Researcher: The binder covers a patch of helix and loop, with both acidic and hydrophobic side chains, on a DivIVA domain-containing protein from Nocardia cyriacigeorgica.

The target sequence: MLAPADVHRMRFTPAPLEQRGYHVEEVDAFLDLVAATLAHDGPGSLTVDDVRAVRFTVARLGVRGYQRDEVDAFLDLVVTALQQPVGLR

The starting nanobody, numbered sequentially rather than by an antibody scheme: QVQLQESGGGLVQAGGSLKLSCTASGLTSKIRQMGWFRQIARKKREFVASIITSDGSTNYLDSVKGRFIISRDDAKNTLYLQMNSLKPEDTAVYYCAAALFTTSSFREVLFKYWGQGTQVTVSS

The predicted pose of the binder on its target:
Amino acid sequence: MLAPADVHRMRFTPAPLEQRGYHVEEVDAFLDLVAATLAHDGPGSLTVDDVRAVRFTVARLGVRGYQRDEVDAFLDLVVTALQQPVGLR
Amino acid sequence: QVQLQESGGGLVQAGGSLKLSCTASGLTSKIRQMGWFRQIARKKREFVASIITSDGSTNYLDSVKGRFIISRDDAKNTLYLQMNSLKPEDTAVYYCAAALFTTSSFREVLFKYWGQGTQVTVSS
Repeated sequence: MLAPADVHRMRFTPAPLEQRGYHVEEVDAFLDLVAATLAHDGPGSLTVDDVRAVRFTVARLGVRGYQRDEVDAFLDLVVTALQQPVGLR
Repeated sequence: QVQLQESGGGLVQAGGSLKLSCTASGLTSKIRQMGWFRQIARKKREFVASIITSDGSTNYLDSVKGRFIISRDDAKNTLYLQMNSLKPEDTAVYYCAAALFTTSSFREVLFKYWGQGTQVTVSS
């Protein structure tokens, strides 16, 4: 079961500089919303559709980015967690 | 930290026009998407329009398409909403909002920074 602390402990692999990853600040900002959602279940929490609708900028050459496949895989885990009944989170 | 301040609200007759402004200050280079929301009395805030800072692409609430135009002046860090052919049902408090990532969901929770709101009243 994905918990708020798991989101804060997530460590994505930096993309090699010649491979452009997702902009780290954008991913980090969204992960804050993910963590808040997993900790609370109220109005203004993220939905599955919100997670599927987010888009991150691919960082330019020479700018640090997270490996995109790792971020995408983590978002799939978030979708799975949001689809579970509230009492099982 | 980003701060947003709206201006340009007021009273206008139906069929008239009004232009809202929103000035962003602080760490504005992190903003990826800006938008306008409105709150009609006793209702939840609803999305009105957005613009993506990197490519200028826009999205509009269906009921305002063709009447409202969102635009941005990068040099002034200012977001605009040109509102034409105003109707009494456009009466609301209009809020400027900013997000640190791009989204096609347009829900309030996805926008981290908000202005104080500016009242627009359209008389019949």

Modeller: Every structure and binding effect here is computed, not measured. The nanobody engages mainly through CDR3, with Arg32 contributing from CDR1. Each variant is compared with the template, the best design so far.

Researcher: In CDR3, Arg107 salt-bridges the target's Asp50 and hydrogen-bonds to its Ser45 backbone, while Val109 touches its Gly44. Is predicted binding lost with arginine 107 to glutamine and valine 109 to methionine?

Modeller: Yes, it declines. No reliable placement emerges. Neutral glutamine cannot keep the salt bridge, though methionine may also contribute.

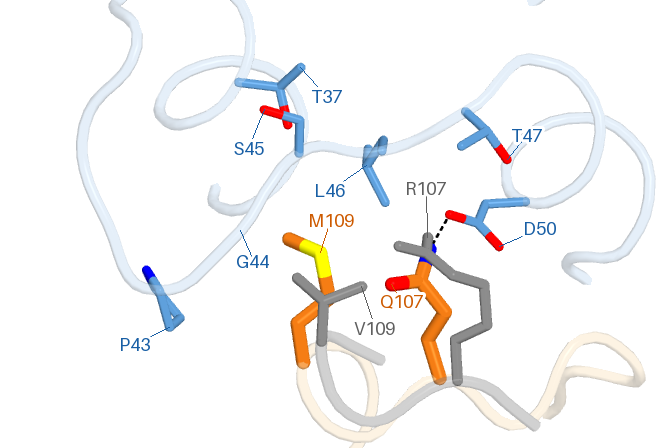
Arginine 107 to glutamine and valine 109 to methionine near target Gly44, Ser45 and Asp50, with old side chains gray, new ones orange and target residues blue. Each close-up shows one of several predicted models, with close polar atoms joined by dashes; the description keeps to bonds found in a majority of the models.

Researcher: Ser105 hydrogen-bonds to the target's Asp50. How would predicted binding shift with serine 105 to asparagine?

Modeller: It would probably strengthen, so this becomes the template. Asparagine keeps that bond, and its longer amide may meet the carboxylate more comfortably.

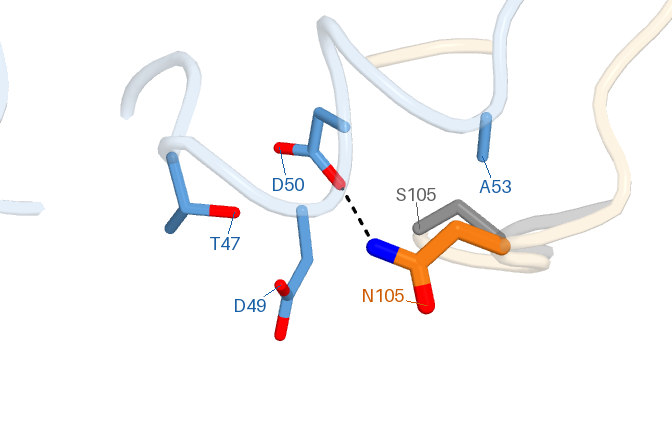
Serine 105 to asparagine near target Asp49, Asp50 and Ala53.

Researcher: Ser104 makes a backbone hydrogen bond with the target's Ala53. Does the serine 104 to threonine variant enhance predicted binding?

Modeller: No, it is essentially unaltered, and the template stays. The bond persists, as it needs no particular side chain.

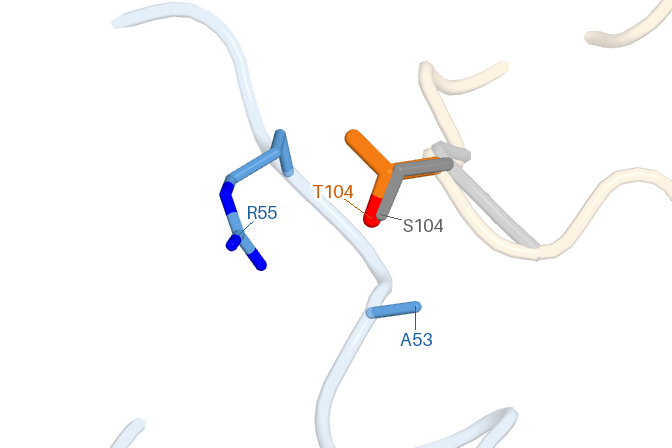
Serine 104 to threonine beside target Ala53 and Arg55.

Researcher: Ser104 and Asn105 bond to the target's Ala53 and Asp50, respectively. Would serine 104 to tryptophan with asparagine 105 to phenylalanine improve our hit?

Modeller: No, a large predicted setback. The binder finds no dependable position. Phenylalanine cannot replace the amide's hydrogen bond, and either ring might crowd the loop.

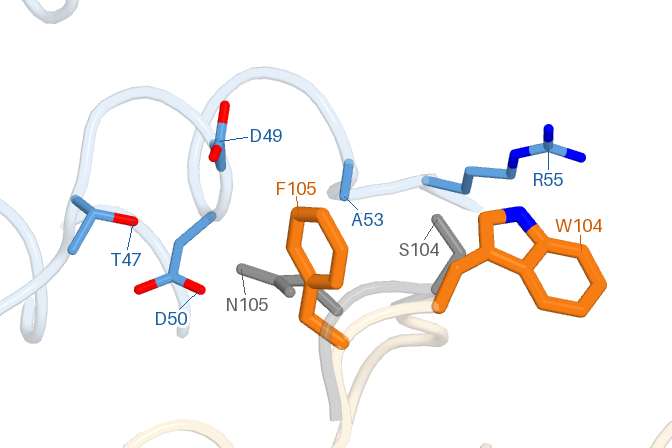
Serine 104 to tryptophan and asparagine 105 to phenylalanine near target Asp50, Ala53 and Arg55.

Researcher: Leu100 rests against the target's Ala29, and Val109 now only grazes its Leu33, Gly44, Ser45 and Asp50. Is predicted binding lost with leucine 100 to isoleucine and valine 109 to isoleucine?

Modeller: No, it's preserved, and the template stands. Ile100 keeps the Ala29 contact, Ile109 meets target residues Gly44 through Leu46, and Arg32 gains a hydrogen bond to the target's Thr57. The extra contacts bring no evident benefit.

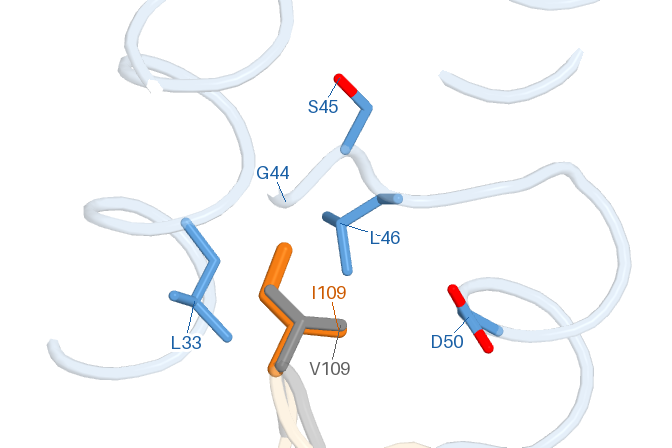
Valine 109 to isoleucine near target Gly44, Ser45 and Leu46.

Researcher: Given those light contacts, how would predicted binding shift with valine 109 to proline?

Modeller: It would probably not shift, so valine stays. Proline sits against the target's Gly44, suggesting this spot accepts several compact nonpolar residues.

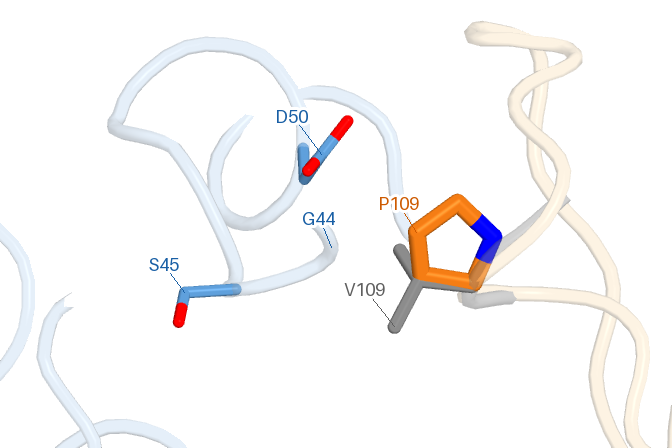
Valine 109 to proline near target Gly44, Ser45 and Asp50.

Researcher: Leu100 touches the target's Ala29, while Phe101 nestles among its Ala29, Phe30, Leu33, Val54 and Phe56. Does leucine 100 to tyrosine with phenylalanine 101 to leucine enhance predicted binding?

Modeller: No, it reduces it sharply. The complex becomes uncertain. Leucine may underfill that hydrophobic patch, or tyrosine may be too bulky.

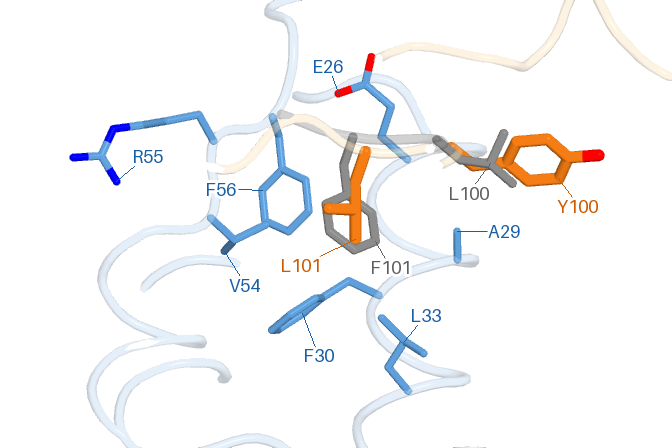
Leucine 100 to tyrosine and phenylalanine 101 to leucine near target Ala29, Phe30, Val54 and Phe56.

Researcher: Ser104 bonds to the target's Ala53, and Leu110 lies against its Asp50. Would serine 104 to threonine with leucine 110 to serine improve our hit?

Modeller: Yes, a predicted improvement, and both mutations enter the template. Thr104 adds a second hydrogen bond to the Ala53 backbone and touches the target's Arg55. Ser110 just brushes the target's Leu33, Asn105 gains contact with Ala53, and Arg107 loses its Ser45 bond. Threonine alone was neutral, so serine or the pairing seems responsible, perhaps by taking a greasy side chain away from a carboxylate.

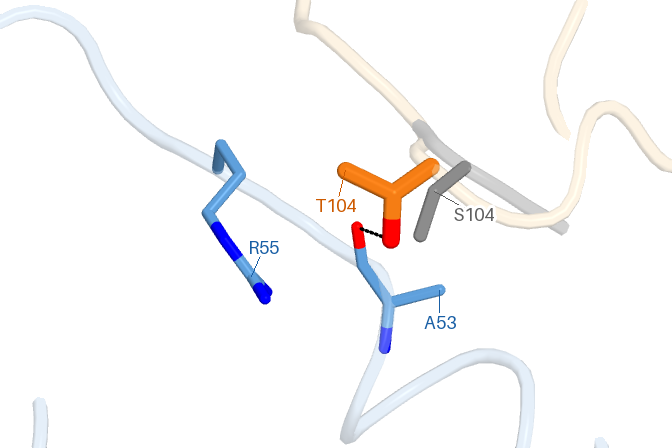
Serine 104 to threonine beside target Ala53 and Arg55.

Researcher: Leu100 still touches the target's Ala29, and Thr104 its Ala53 and Arg55. Is predicted binding lost with leucine 100 to threonine and threonine 104 to leucine?

Modeller: Yes, it declines. Thr100 only skims the target's Glu26 and Ala29. Leu104 keeps the backbone bond and Arg55 contact but loses the second bond, while Arg107 regains its Ser45 bond. Looser packing at 100 could matter, but neither mutation is isolated.

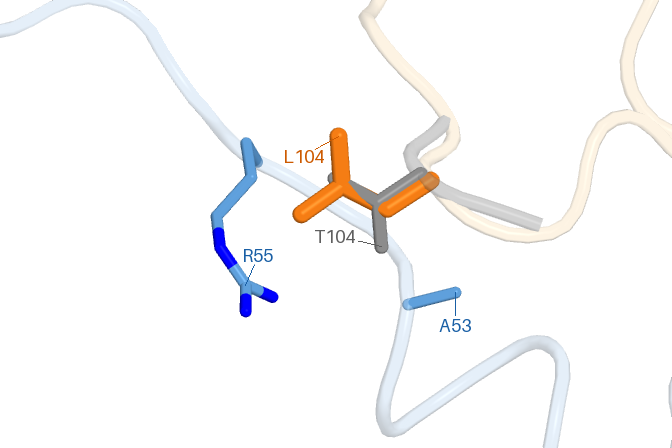
Threonine 104 to leucine beside target Ala53 and Arg55.

Researcher: Arg32 hydrogen-bonds to the target's His23 and salt-bridges its Glu26, while Thr103 grazes its Ala53. How would predicted binding shift with arginine 32 to aspartate and threonine 103 to lysine?

Modeller: It would likely weaken greatly. No trustworthy arrangement emerges. Aspartate facing Glu26 plausibly turns attraction into repulsion, although lysine may share the blame.

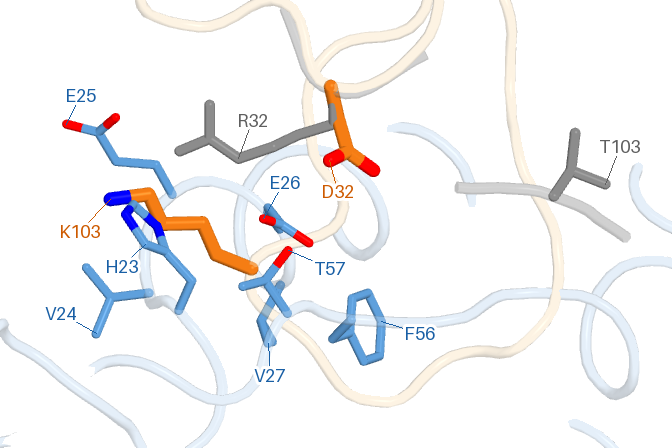
Arginine 32 to aspartate and threonine 103 to lysine, laid onto the template's pose, with target His23, Glu26 and Thr57.

Researcher: Leu100 meets the target's Ala29, and Asn105 its Asp50 and Ala53. Does leucine 100 to tyrosine with asparagine 105 to tyrosine enhance predicted binding?

Modeller: No, it reduces it severely. The binder's placement is unresolved. Each position has now carried a ring in two poor variants, hinting at limited room, but always alongside another mutation.

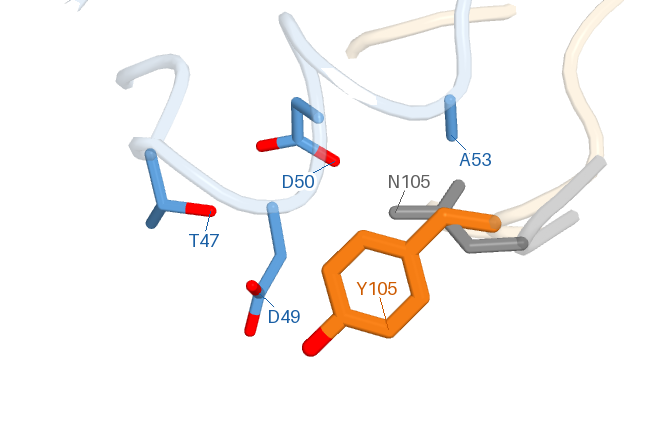
Asparagine 105 to tyrosine near target Asp49, Asp50 and Ala53.

Researcher: Asn105 bonds to the target's Asp50, and Ser110 brushes its Leu33. Would asparagine 105 to proline with serine 110 to leucine improve our hit?

Modeller: No, a major predicted setback. No convincing complex forms. Proline cannot donate a hydrogen bond and may distort the loop, while leucine reverses an earlier change.

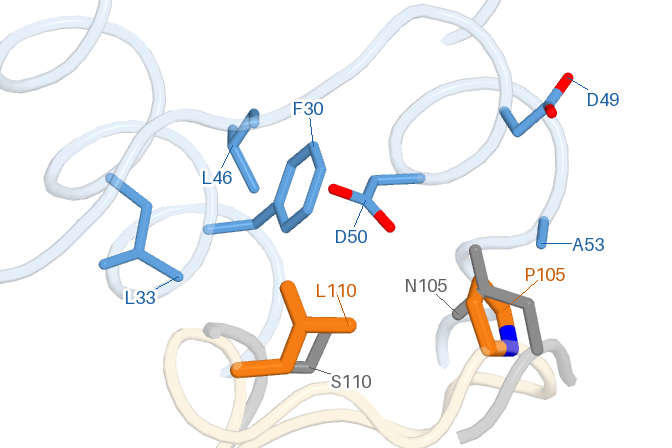
Asparagine 105 to proline and serine 110 to leucine near target Leu33, Asp50 and Ala53.

Researcher: Phe101 occupies the target's hydrophobic patch, and Thr103 lightly touches its Ala53. Is predicted binding lost with phenylalanine 101 to leucine and threonine 103 to phenylalanine?

Modeller: Yes, it falls steeply. The binding position is again uncertain. Both Leu101 variants fare badly, suggesting the patch prefers the ring, though each carries a second mutation.

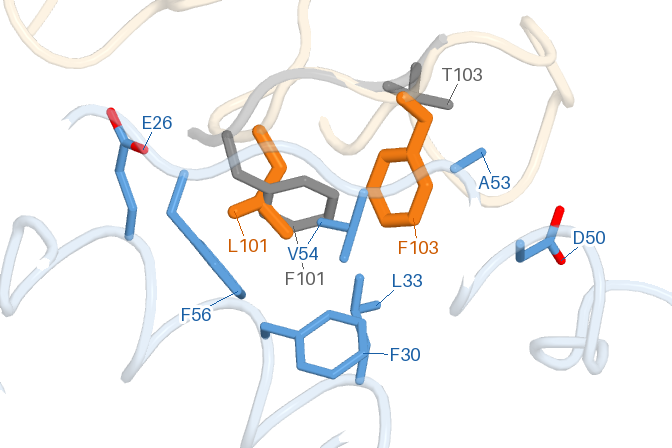
Phenylalanine 101 to leucine and threonine 103 to phenylalanine near target Phe30, Ala53, Val54 and Phe56.

Researcher: Leu100 contacts the target's Ala29, while Glu108 has no lasting target contact. How would predicted binding shift with leucine 100 to glutamate and glutamate 108 to proline?

Modeller: It would probably strengthen, and both join the template. Glu100 still touches Ala29, and Pro108 makes no steady contact, so the contacts don't explain the gain. Proline might stiffen CDR3, but neither mutation can claim the credit.

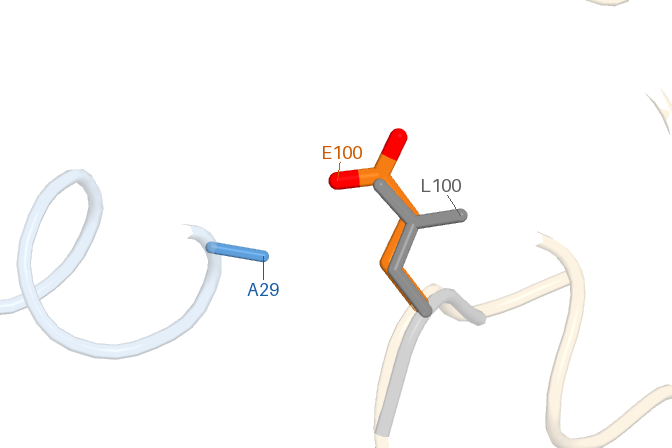
Leucine 100 to glutamate beside target Ala29.

Researcher: Thr104 bonds twice to the target's Ala53 and touches its Arg55. Does the threonine 104 to isoleucine variant enhance predicted binding?

Modeller: No, it is about unchanged, so threonine stays. Isoleucine keeps the backbone bond and leans on both residues. The hydroxyl's bond appears dispensable, perhaps offset by packing.

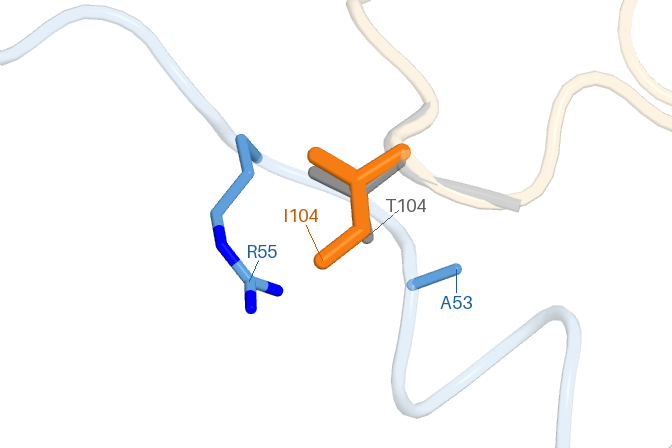
Threonine 104 to isoleucine beside target Ala53 and Arg55.

Researcher: Asn105 contacts the target's Asp50 and Ala53, and Ser110 grazes its Leu33. Would asparagine 105 to serine with serine 110 to leucine improve our hit?

Modeller: No, a large predicted setback. Ser105 still bonds to Asp50, and Leu110 returns against it. Thr104 loses contact with the target's Arg55, and Val109 with its Leu46, suggesting that these two reversions unsettle the wider loop.

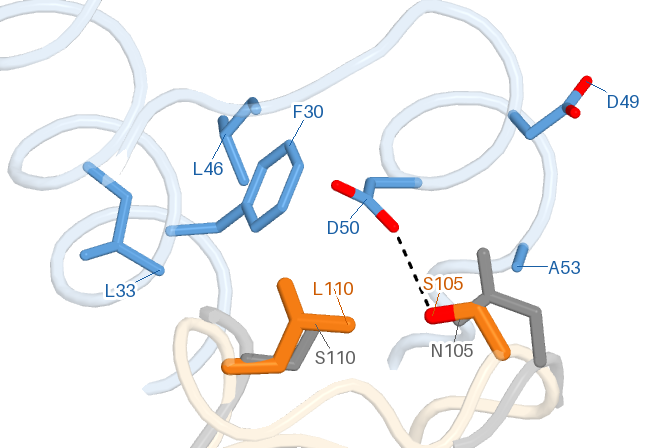
Asparagine 105 to serine and serine 110 to leucine near target Leu33, Asp50 and Ala53.

Researcher: Which design comes out best overall?

Modeller: The template carrying Glu100, Thr104, Asn105, Pro108 and Ser110. It is predicted to bind far better than the start, with moderate confidence in its interface.

Its sequence: QVQLQESGGGLVQAGGSLKLSCTASGLTSKIRQMGWFRQIARKKREFVASIITSDGSTNYLDSVKGRFIISRDDAKNTLYLQMNSLKPEDTAVYYCAAAEFTTTNFRPVSFKYWGQGTQVTVSS

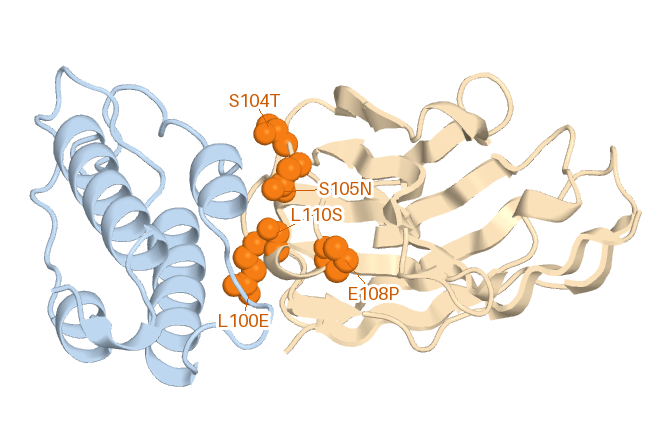
The final complex, target pale blue and binder pale orange, with side chains that differ from the start as orange spheres.

Researcher: What does this target want from a binder?

Modeller: The predictions favor Phe101 in the hydrophobic patch around the target's Phe30, Val54 and Phe56, with Arg32 and Arg107 pairing with its Glu26 and Asp50. Support for these comes from contacts and paired mutations. Binder residues 102 and 104 make backbone bonds to the target's Arg55 and Ala53, and 104 accepts threonine or isoleucine.

The clearest single preference is asparagine over serine at 105, facing Asp50. Small, polar serine is favored at 110, compact nonpolar residues suit 109, and Glu100 with Pro108 helps as a pair. The predictions argue against losing either arginine or the Phe101 ring, proline at 105, and aromatic residues at 100 or 103 through 105.